The target was an ATPase from Flavobacteriales.

Target sequence: MQRYSFGNGYKYRHLYMFEKQKVVFTGAPASGKTTLLNSVNHAEISCFDEVSRAVISALQAKGSRRPFLENPLAFSEALFEQRLHDYFEETTTPVQLYDRGIHDVVAYLNELGADMPCGMESDCKNFTYDKVFIFPPWEAIFKQDKERIEKFNESIKLHRALVETYTAFGMECIEVPRVSVVKRLTFILENL

Starting minibinder sequence: MKIQYSKDMPLKERIAVGVLFDVTVKEIVEVVGDTPENRERASKLVASLYNESSSIKEWVDKMDAVDEGATPESIYEEMEKADRKQ

Modelled complex:
């Protein structure tokens, strides 16, 4: 019996009783993920913004000019630490929405062929998300130039790596259809 | 001017309606310009579509029809229709 139950045993309107949901938006670049996440604003949803810029800024303040080119492993560890911090952030809302998860770091390191830092894999096994929405790459979003084909192919590889990584840690990736903004949000909200 | 929720609407549905309302208003004002006046008119349009709908699915279809391929002219036409329905 929950602390706020009364009268009829439990009124299923105890909103905080259907466990808080940790929801990840993930995907390769140029997938429309960030645009859609930035559109979400609701009192019952806590949004955790993309952290790579904050990590880059912090490392640049310490004297690094291009942090992930200079030391990709250290950059990845800093990203992982910040995303794990956000994972444990206390909120009062029933939904926590993350722009990428700790598992994205593992997918990236695997694509680099890098050695996995000790403890990162254990953390990914212990700390999972309840819903993972993956945004597939859109060829139509990429600009028309020589780099477009290379970037699109890189996006396909990263997409596959993300699916493989989340799946290996026991999470299903729910693929977001390539449709309008309103319809993408409807799909996501129906699958919460 | 704002959507009024049914008192027995589940939290999950209230979240969905609120998010879709805000996003659709944002999509509309990107077309006609994001001013306080246009936000108010866009809000009235989206609320009008909600009031004409018998389900969230029907509302989504109507909002998507307004948003897809929208021009300032097509949005102003929809806004004028909504003004007459108040």
């Amino acid at each position: 019996m929950q602390r706020y139950s009364f009268g009829n045993g439990y009124k299923y309107r105890h909103l905080y009783m259907f466990e808080k949901q940790k929801v990840v938006f993930t995907g390769a670049p140029a997938s429309g993920k960030t645009t859609l996440l930035n559109s979400v604003n609701h009192a019952e949803i806590s949004c955790f913004d993309e952290v790579s810029r904050a990590v880059i800024s912090a490392l640049q303040a310490k004297g690094s000019r291009r942090p992930f080119l200079e030391n990709p492993l250290a950059f990845s560890e800093a990203l992982f630490e910040q995303r794990l911090h956000d994972y444990f952030e206390e909120t009062t809302t029933p939904v926590q929405l993350y722009d990428r998860g700790i598992h994205d770091v593992v997918a990236y390191l695997n694509e680099l062929g890098a050695d996995m830092p000790c403890g990162m894999e254990s953390d990914c096994k212990n700390f999972t998300y309840d819903k993972v929405f993956i945004f597939p790459p859109w060829e139509a979003i990429f600009k028309q130039d020589k780099e477009r084909i290379e970037k699109f192919n890189e996006s396909i590889k990263l997409h596959r790596a993300l699916v493989e990584t989340y799946t290996a840690f026991g999470m299903e990736c729910i693929e977001v259809p390539r449709v309008s903004v309103v319809k993408r949000l409807t799909f996501i909200l129906e699958n919460l | 001017m704002k959507i009024q929720y049914s008192k027995d609407m589940p939290l999950k549905e209230r979240i969905a309606v609120g998010v879709l309302f805000d996003v659709t208003v944002k999509e509309i004002v990107e077309v006609v310009g994001d001013t306080p006046e246009n936000r108010e008119r866009a809000s009235k349009l989206v609320a009008s579509l909600y009031n004409e709908s018998s389900s969230i699915k029907e509302w989504v279809d109507k909002m998507d029809a307004v948003d897809e391929g929208a021009t300032p002219e097509s949005i102003y036409e929809e806004m004028e229709k909504a003004d007459r329905k108040q």

All structures and all effects on binding described here were computed, and none was measured.

## Mutant 1: positions 11 and 15

Two edits were made in the binder's first helix: leucine 11 to phenylalanine and isoleucine 15 to phenylalanine. Leu11 had rested against target Glu44 and Pro94, and Ile15 against target His42, Glu44 and Ile45. Compared with the starting design, which served as the reference, predicted binding was about equivalent.

Phe11 kept no lasting contact, while Phe15 gave up His42 and reached target Pro94, Val95 and Leu189. Binder Val19 and Leu20 also gained contacts. Gains and losses may have cancelled, and neither edit was kept.

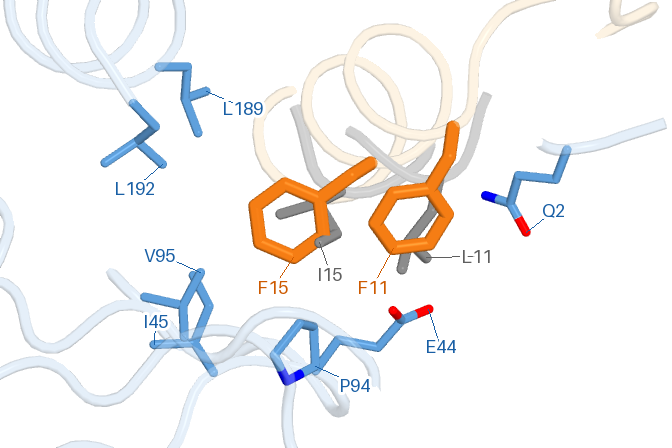
Leucine 11 and isoleucine 15 to phenylalanine near target Glu44, Ile45 and Pro94, with old side chains in gray, new ones in orange and target residues in blue. Only one of the repeated predictions is pictured each time, with dashes for its possible hydrogen bonds; the text counts only contacts that most of the models share.

## Mutant 2: position 20

Binder leucine 20, which lay against Leu185 and Leu189 in the target's C-terminal helix, was changed to valine. The change was predicted to hurt binding.

The mutant could not be placed reliably on the target. Valine is shorter and less suited to a helix, and it may have failed to reach the two leucines. Leu20 was retained.

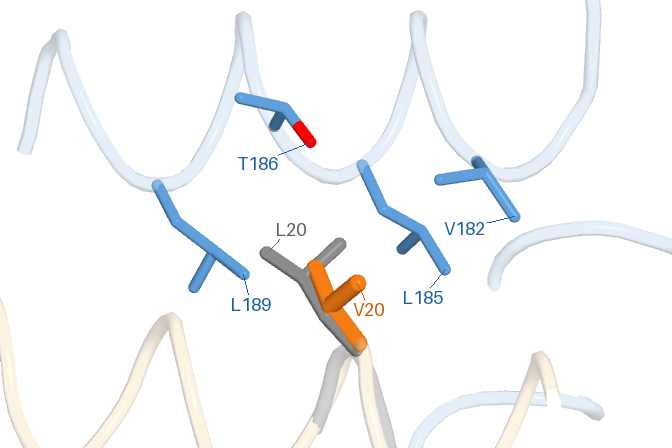
Leucine 20 to valine, with target Leu185 and Leu189.

## Mutant 3: position 15

Binder isoleucine 15, in contact with target His42, Glu44 and Ile45, was changed to methionine. Here the edit raised predicted binding.

Met15 preserved those contacts and extended to target Val95. Its flexible, unbranched side chain probably followed this loop and strand surface more closely than isoleucine could. This mutant became the reference.

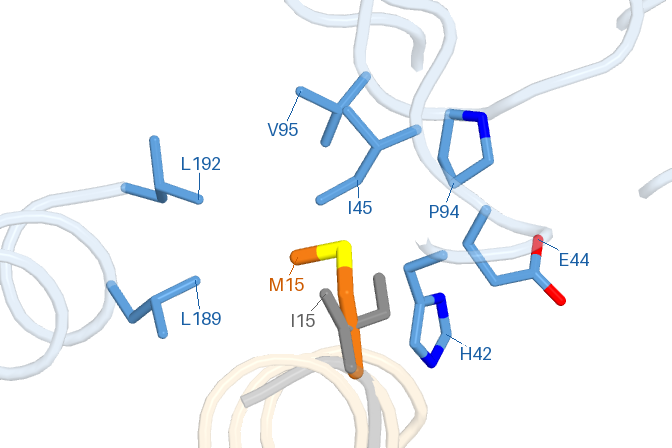
Isoleucine 15 to methionine, with target His42, Glu44, Ile45 and Val95.

## Mutant 4: positions 23 and 24

Further along the first helix, valine 23 was changed to isoleucine and threonine 24 to serine. Val23 had sat against target Ser39 and Leu185, whereas Thr24 only grazed Val182. Set against the reference, the mutant was inferior in modelled binding.

Ile23 added target Val181, and Ser24 stayed marginal. Binder Glu27 lost its contact with Val181, and binder Val60 gained one with Val182. Crowding near Val181 was a possible cause, but this mutant could not separate the two edits, and both were dropped.

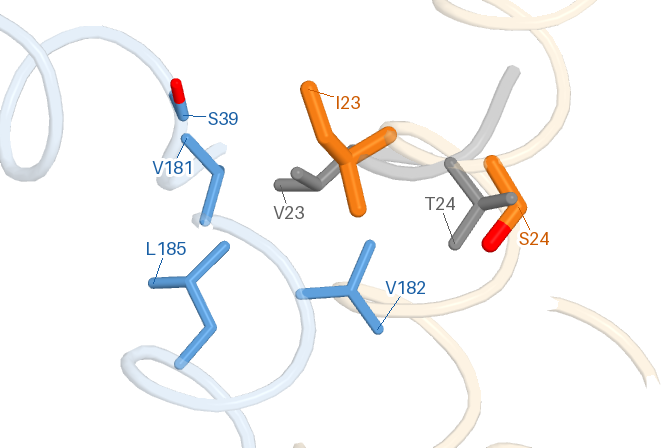
Valine 23 to isoleucine and threonine 24 to serine, with target Ser39, Val181, Val182 and Leu185.

## Mutant 5: position 12

Lysine 12, early in the binder's first helix, was changed to phenylalanine. It had leaned on the target's last residue, Leu192, and hydrogen-bonded to its backbone. In this binder, the edit sharply reduced predicted binding.

No dependable binding position emerged. A phenyl ring cannot donate that hydrogen bond, so the edit probably removed an anchor at the end of the target chain. Lys12 stayed.

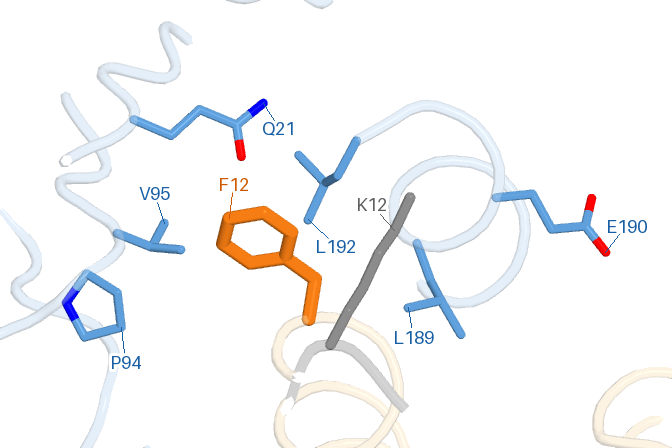
Lysine 12 to phenylalanine, with target Leu189, Glu190 and Leu192.

## Mutant 6: position 14

Binder arginine 14, which only brushed target His42, was changed to glutamate. Introducing this edit left the predicted affinity about where it was.

Glu14 made only faint contact with target His14 and His42, and binder Lys12 no longer leaned on Leu192. Tolerance of a charge reversal suggested that the position was peripheral. The edit was not adopted.

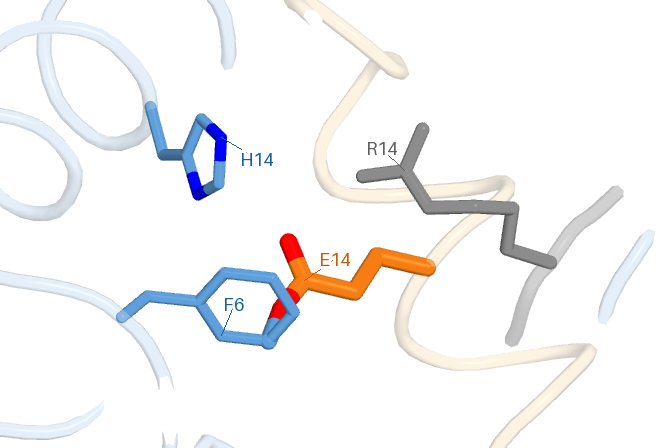
Binder arginine 14 to glutamate, with target Phe6 and His14.

## Mutant 7: positions 17 and 19

In the middle of the first helix, valine 17 was changed to glutamine and valine 19 to aspartate. Val17 had no persistent contact with the target, while Val19 lay against His42 and Leu189. Against the reference, computed binding was judged far worse.

The arrangement of the complex became uncertain. Burying a carboxylate beside Leu189 would be costly, although an effect of Gln17 on the binder's own fold could not be excluded. Both valines were retained.

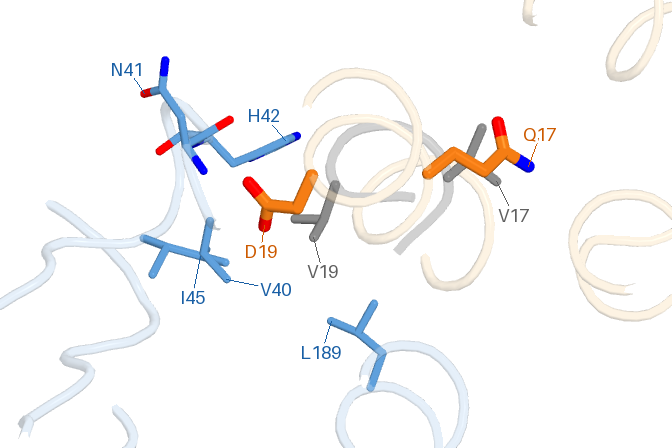
Valine 19 to aspartate and valine 17 to glutamine, laid onto the reference pose, with target His42, Ile45 and Leu189.

## Mutant 8: position 23

Binder valine 23, which touched target Ser39 and Leu185, was changed to isoleucine, this time alone. The change was predicted to hurt binding severely.

Ile23 again kept both contacts and added Val181, so the contacts did not explain the loss. The site may have had too little room for a larger branched side chain. Isoleucine alone was evidently enough to lower predicted binding, and it was rejected.

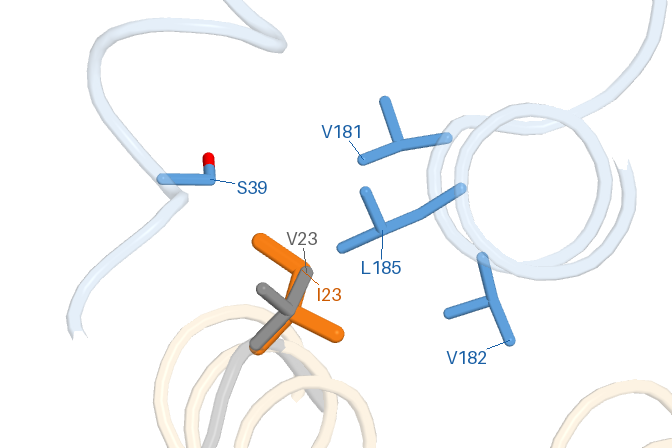
Valine 23 to isoleucine, with target Ser39, Val181 and Leu185.

## Mutant 9: position 60

Valine 60, in the binder's third helix and resting on target Thr186, was changed to lysine. Here the edit greatly lowered predicted binding.

The binder had no well-defined placement. A long, charged side chain probably fitted poorly against the target helix, and target Lys183 nearby may have repelled it. The reference was unchanged.

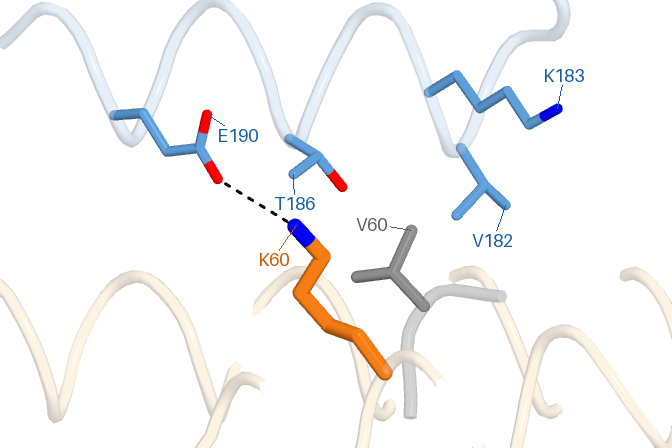
Valine 60 to lysine, with target Val182, Lys183 and Thr186.

## Mutant 10: position 16

Binder alanine 16, which faced target Leu189 from the first helix, was changed to isoleucine. In comparison with the reference, modelled binding was found to be superior.

Ile16 touched both Leu189 and Glu190, while binder Leu20 lost its contact with Leu189. The larger side chain plausibly covered more of the target helix than a methyl group could. This mutant, carrying Met15 and Ile16, became the reference.

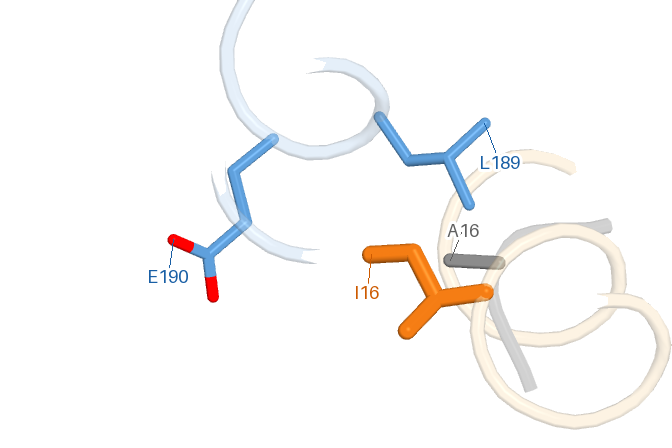
Alanine 16 to isoleucine, with target Leu189 and Glu190.

## Mutant 11: positions 11 and 27

Toward opposite ends of the first helix, leucine 11 was changed to lysine and glutamate 27 to glutamine. Leu11 had been touching target Glu44, and Glu27 target Val181. In this binder, the pair boosted predicted binding.

Lys11 only skimmed Glu44, Gln27 only skimmed Val181 and Val182, and binder Met15 lost Val95, so the contacts offered no explanation. A positive charge near Glu44 or the removal of a negative one beside the valines may have helped, but neither edit could be credited alone. Both entered the reference.

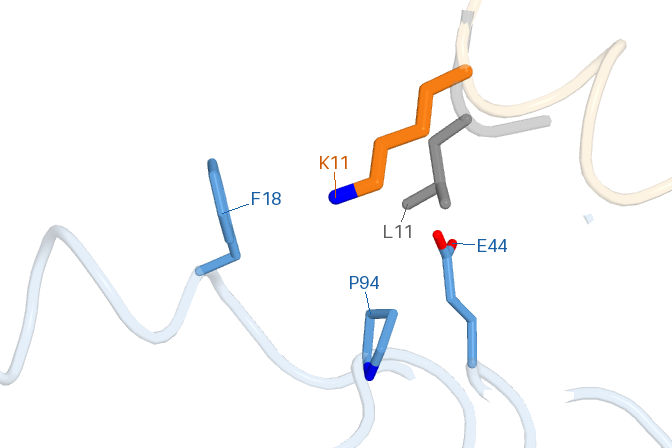
Leucine 11 to lysine, with target Phe18, Glu44 and Pro94.

## Mutant 12: position 23

Binder valine 23, still against target Ser39 and Leu185, was changed to alanine. Introducing the smaller residue roughly maintained the predicted affinity.

Ala23 retained only a light touch on those residues, and binder Gln27 settled against Val181. Together with the isoleucine results, this suggested that the site tolerated lost bulk more readily than added bulk. The reference kept Val23.

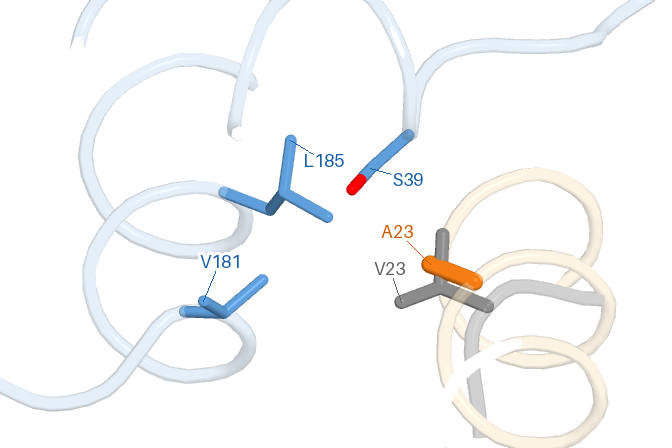
Valine 23 to alanine, with target Ser39, Val181 and Leu185.

## Mutant 13: position 27

Binder glutamine 27, in slight contact with target Val181 and Val182, was changed to tyrosine. Relative to the reference, computed binding was judged worse.

Tyr27 pressed against target Ser39 and Val181, the binder shifted, and its Val19 gained contact with Leu185. Accommodating the ring may have moved the helix out of a more favorable position. Gln27 was retained.

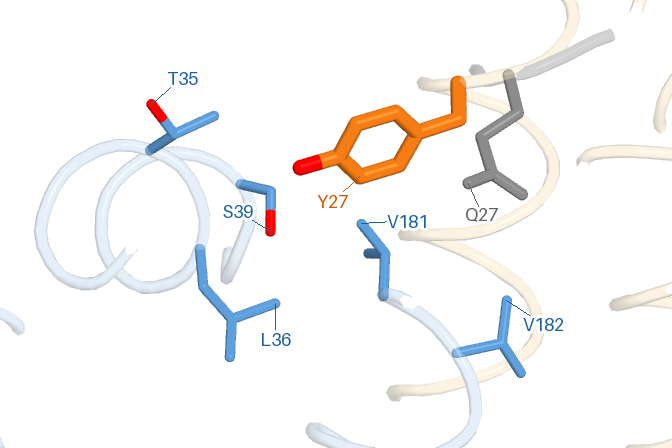
Glutamine 27 to tyrosine, with target Ser39, Val181 and Val182.

## Mutant 14: positions 16 and 18

Within the first helix, isoleucine 16 and glycine 18 were each changed to proline. Ile16 had covered target Leu189 and Glu190, and Gly18 had minimal contact with His42. The double change was predicted to hurt binding badly.

No reliable complex was obtained. Proline lacks the backbone amide hydrogen that a helix needs, so the pair probably distorted the helix bearing most of the interface. Neither edit was kept.

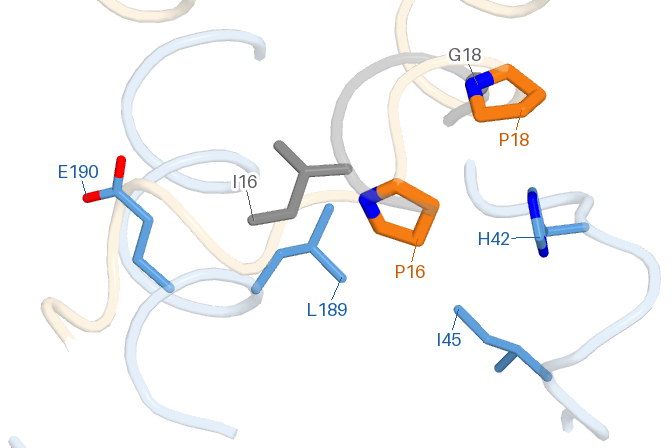
Isoleucine 16 and glycine 18 to proline, laid onto the reference pose, with target His42, Leu189 and Glu190.

## Mutant 15: position 16

Binder isoleucine 16, adjoining target Leu189 and Glu190, was changed to aspartate. Here the edit kept predicted binding roughly steady.

The binder shifted, and Asp16 hydrogen-bonded to target Tyr10 while still touching Leu189. Binder Lys12 exchanged its backbone hydrogen bonds with Glu190 and Leu192 for one with Leu189, and Met15 and Val19 gained contacts with target Glu44 and Leu185, respectively. The new arrangement apparently compensated, so position 16 did not have to be hydrophobic. Ile16 remained in the reference.

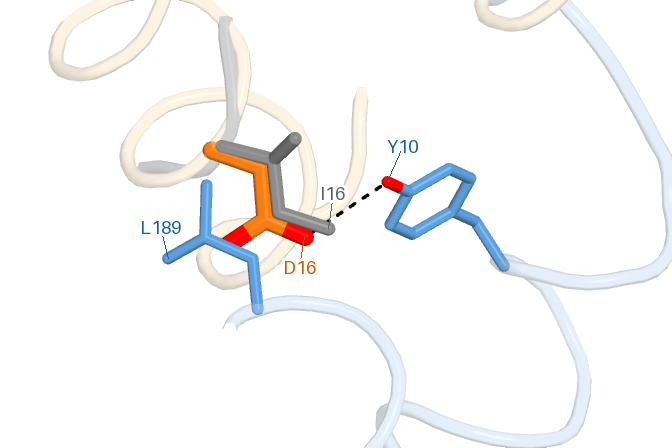
Isoleucine 16 to aspartate, with the old binder laid onto the new pose and target Tyr10 and Leu189 shown.

## Mutant 16: position 60

Valine 60 of the third helix, by now nestled against target Val182, Lys183 and Thr186, was changed to phenylalanine. Set against the reference, modelled binding was far inferior.

The binder's position was left unresolved. Since lysine had fared similarly, size was a likelier common cause than charge. Val60 stayed.

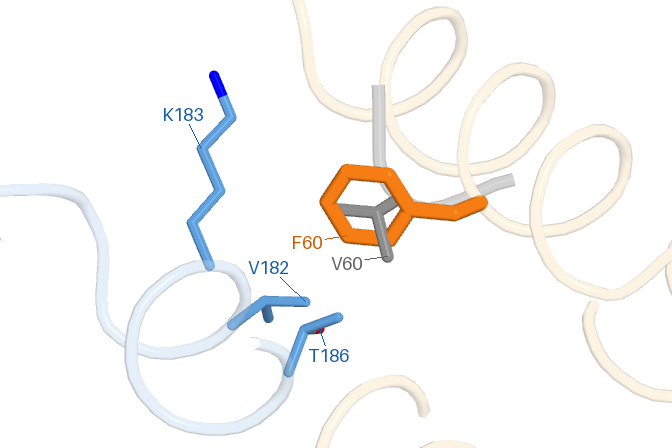
Valine 60 to phenylalanine, with target Val182, Lys183 and Thr186.

## Mutant 17: positions 20 and 26

In the first helix, leucine 20 was changed to tryptophan and lysine 26 to tyrosine. Leu20 had rested on target Leu185, while Lys26 was only loosely in touch with Ser39 and Asn41. In this binder, the edits strongly reduced predicted binding.

No trustworthy placement was found. Tryptophan may have been too large for a site shaped around leucine, but its effect could not be separated from that of Tyr26. Both edits were discarded.

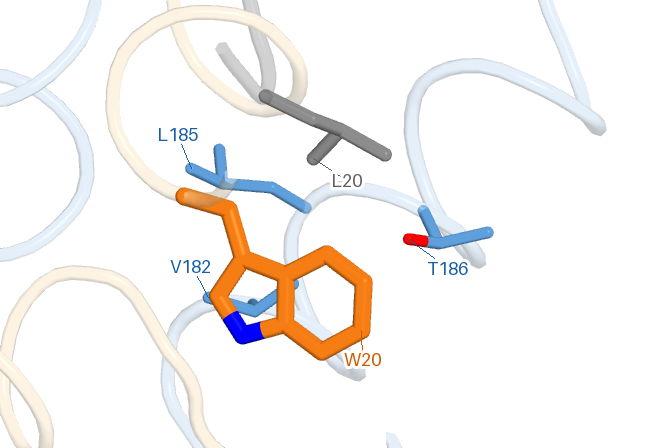
Leucine 20 to tryptophan, laid onto the reference pose, with target Val182, Leu185 and Thr186.

## Mutant 18: positions 20 and 64

Binder leucine 20 was changed to lysine, and aspartate 64, in the third helix, to serine. Leu20 had touched target Leu185, and Asp64 had formed a hydrogen bond with target Ser180 and a salt bridge with Lys183. Introducing both edits greatly lowered the predicted affinity.

The modelled complex was again unreliable. The mutant put a charge at a hydrophobic contact and removed the acid from a salt bridge, and either could have been responsible. The reference was unchanged.

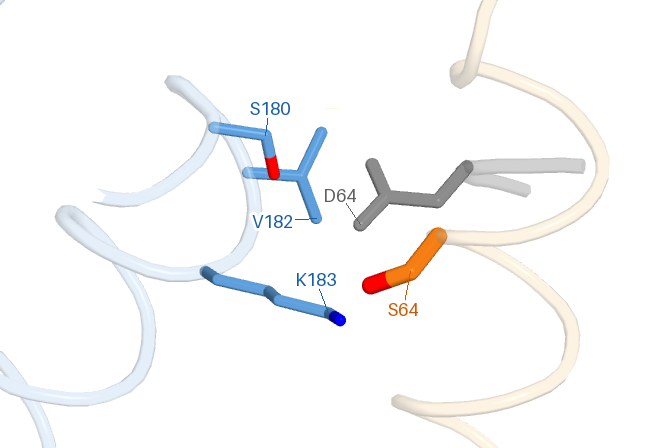
Aspartate 64 to serine, with target Ser180, Val182 and Lys183.

## Final design and requirements of the target

The best design was mutant 11, which carried leucine 11 to lysine, isoleucine 15 to methionine, alanine 16 to isoleucine and glutamate 27 to glutamine. Its predicted binding was far better than that of the starting design, and its interface was modelled with confidence.

Final sequence: MKIQYSKDMPKKERMIVGVLFDVTVKQIVEVVGDTPENRERASKLVASLYNESSSIKEWVDKMDAVDEGATPESIYEEMEKADRKQ

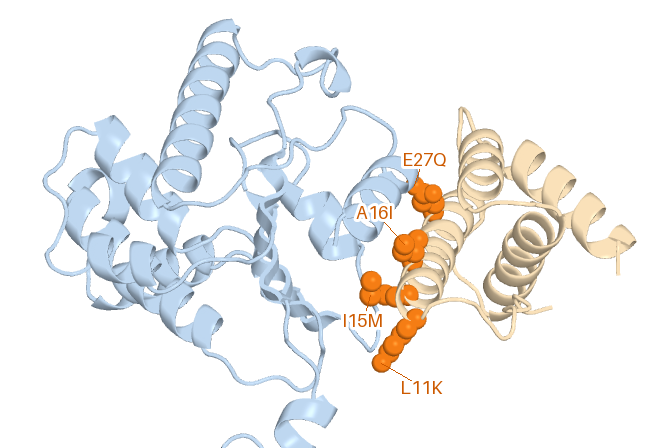
The whole final complex, with the target in pale blue, the binder in pale orange and side chains that differ from the start as orange spheres.

The predictions favored a first helix presenting medium-sized nonpolar side chains: flexible Met15 against target His42 and Ile45, Ile16 against Leu189 and Glu190, Val19 against His42 and Leu189, and Leu20 against Leu185. Aspartate was a comparable alternative at position 16, with a shifted pose. Small residues were preferred at position 23, where valine or alanine faced target Ser39 and Leu185, and at position 60, where valine faced target Val182, Lys183 and Thr186.

Polar contacts flanked this core. Binder Lys12 hydrogen-bonded to the backbone of target Glu190 and Leu192, binder Asp61 and Asp64 formed salt bridges with target Lys183, and Asp64 also bonded to target Ser180. At the margins, Lys11 and Gln27 were favored as a pair.

The predictions disfavored phenylalanine at position 12, valine at 20, isoleucine at 23, tyrosine at 27 and large residues at 60. Prolines in the first helix, a charge at 19 or 20, tryptophan at 20 and loss of Asp64 also appeared best avoided, although these were tested only in pairs. Throughout, additional contacts did not by themselves mean better predicted binding.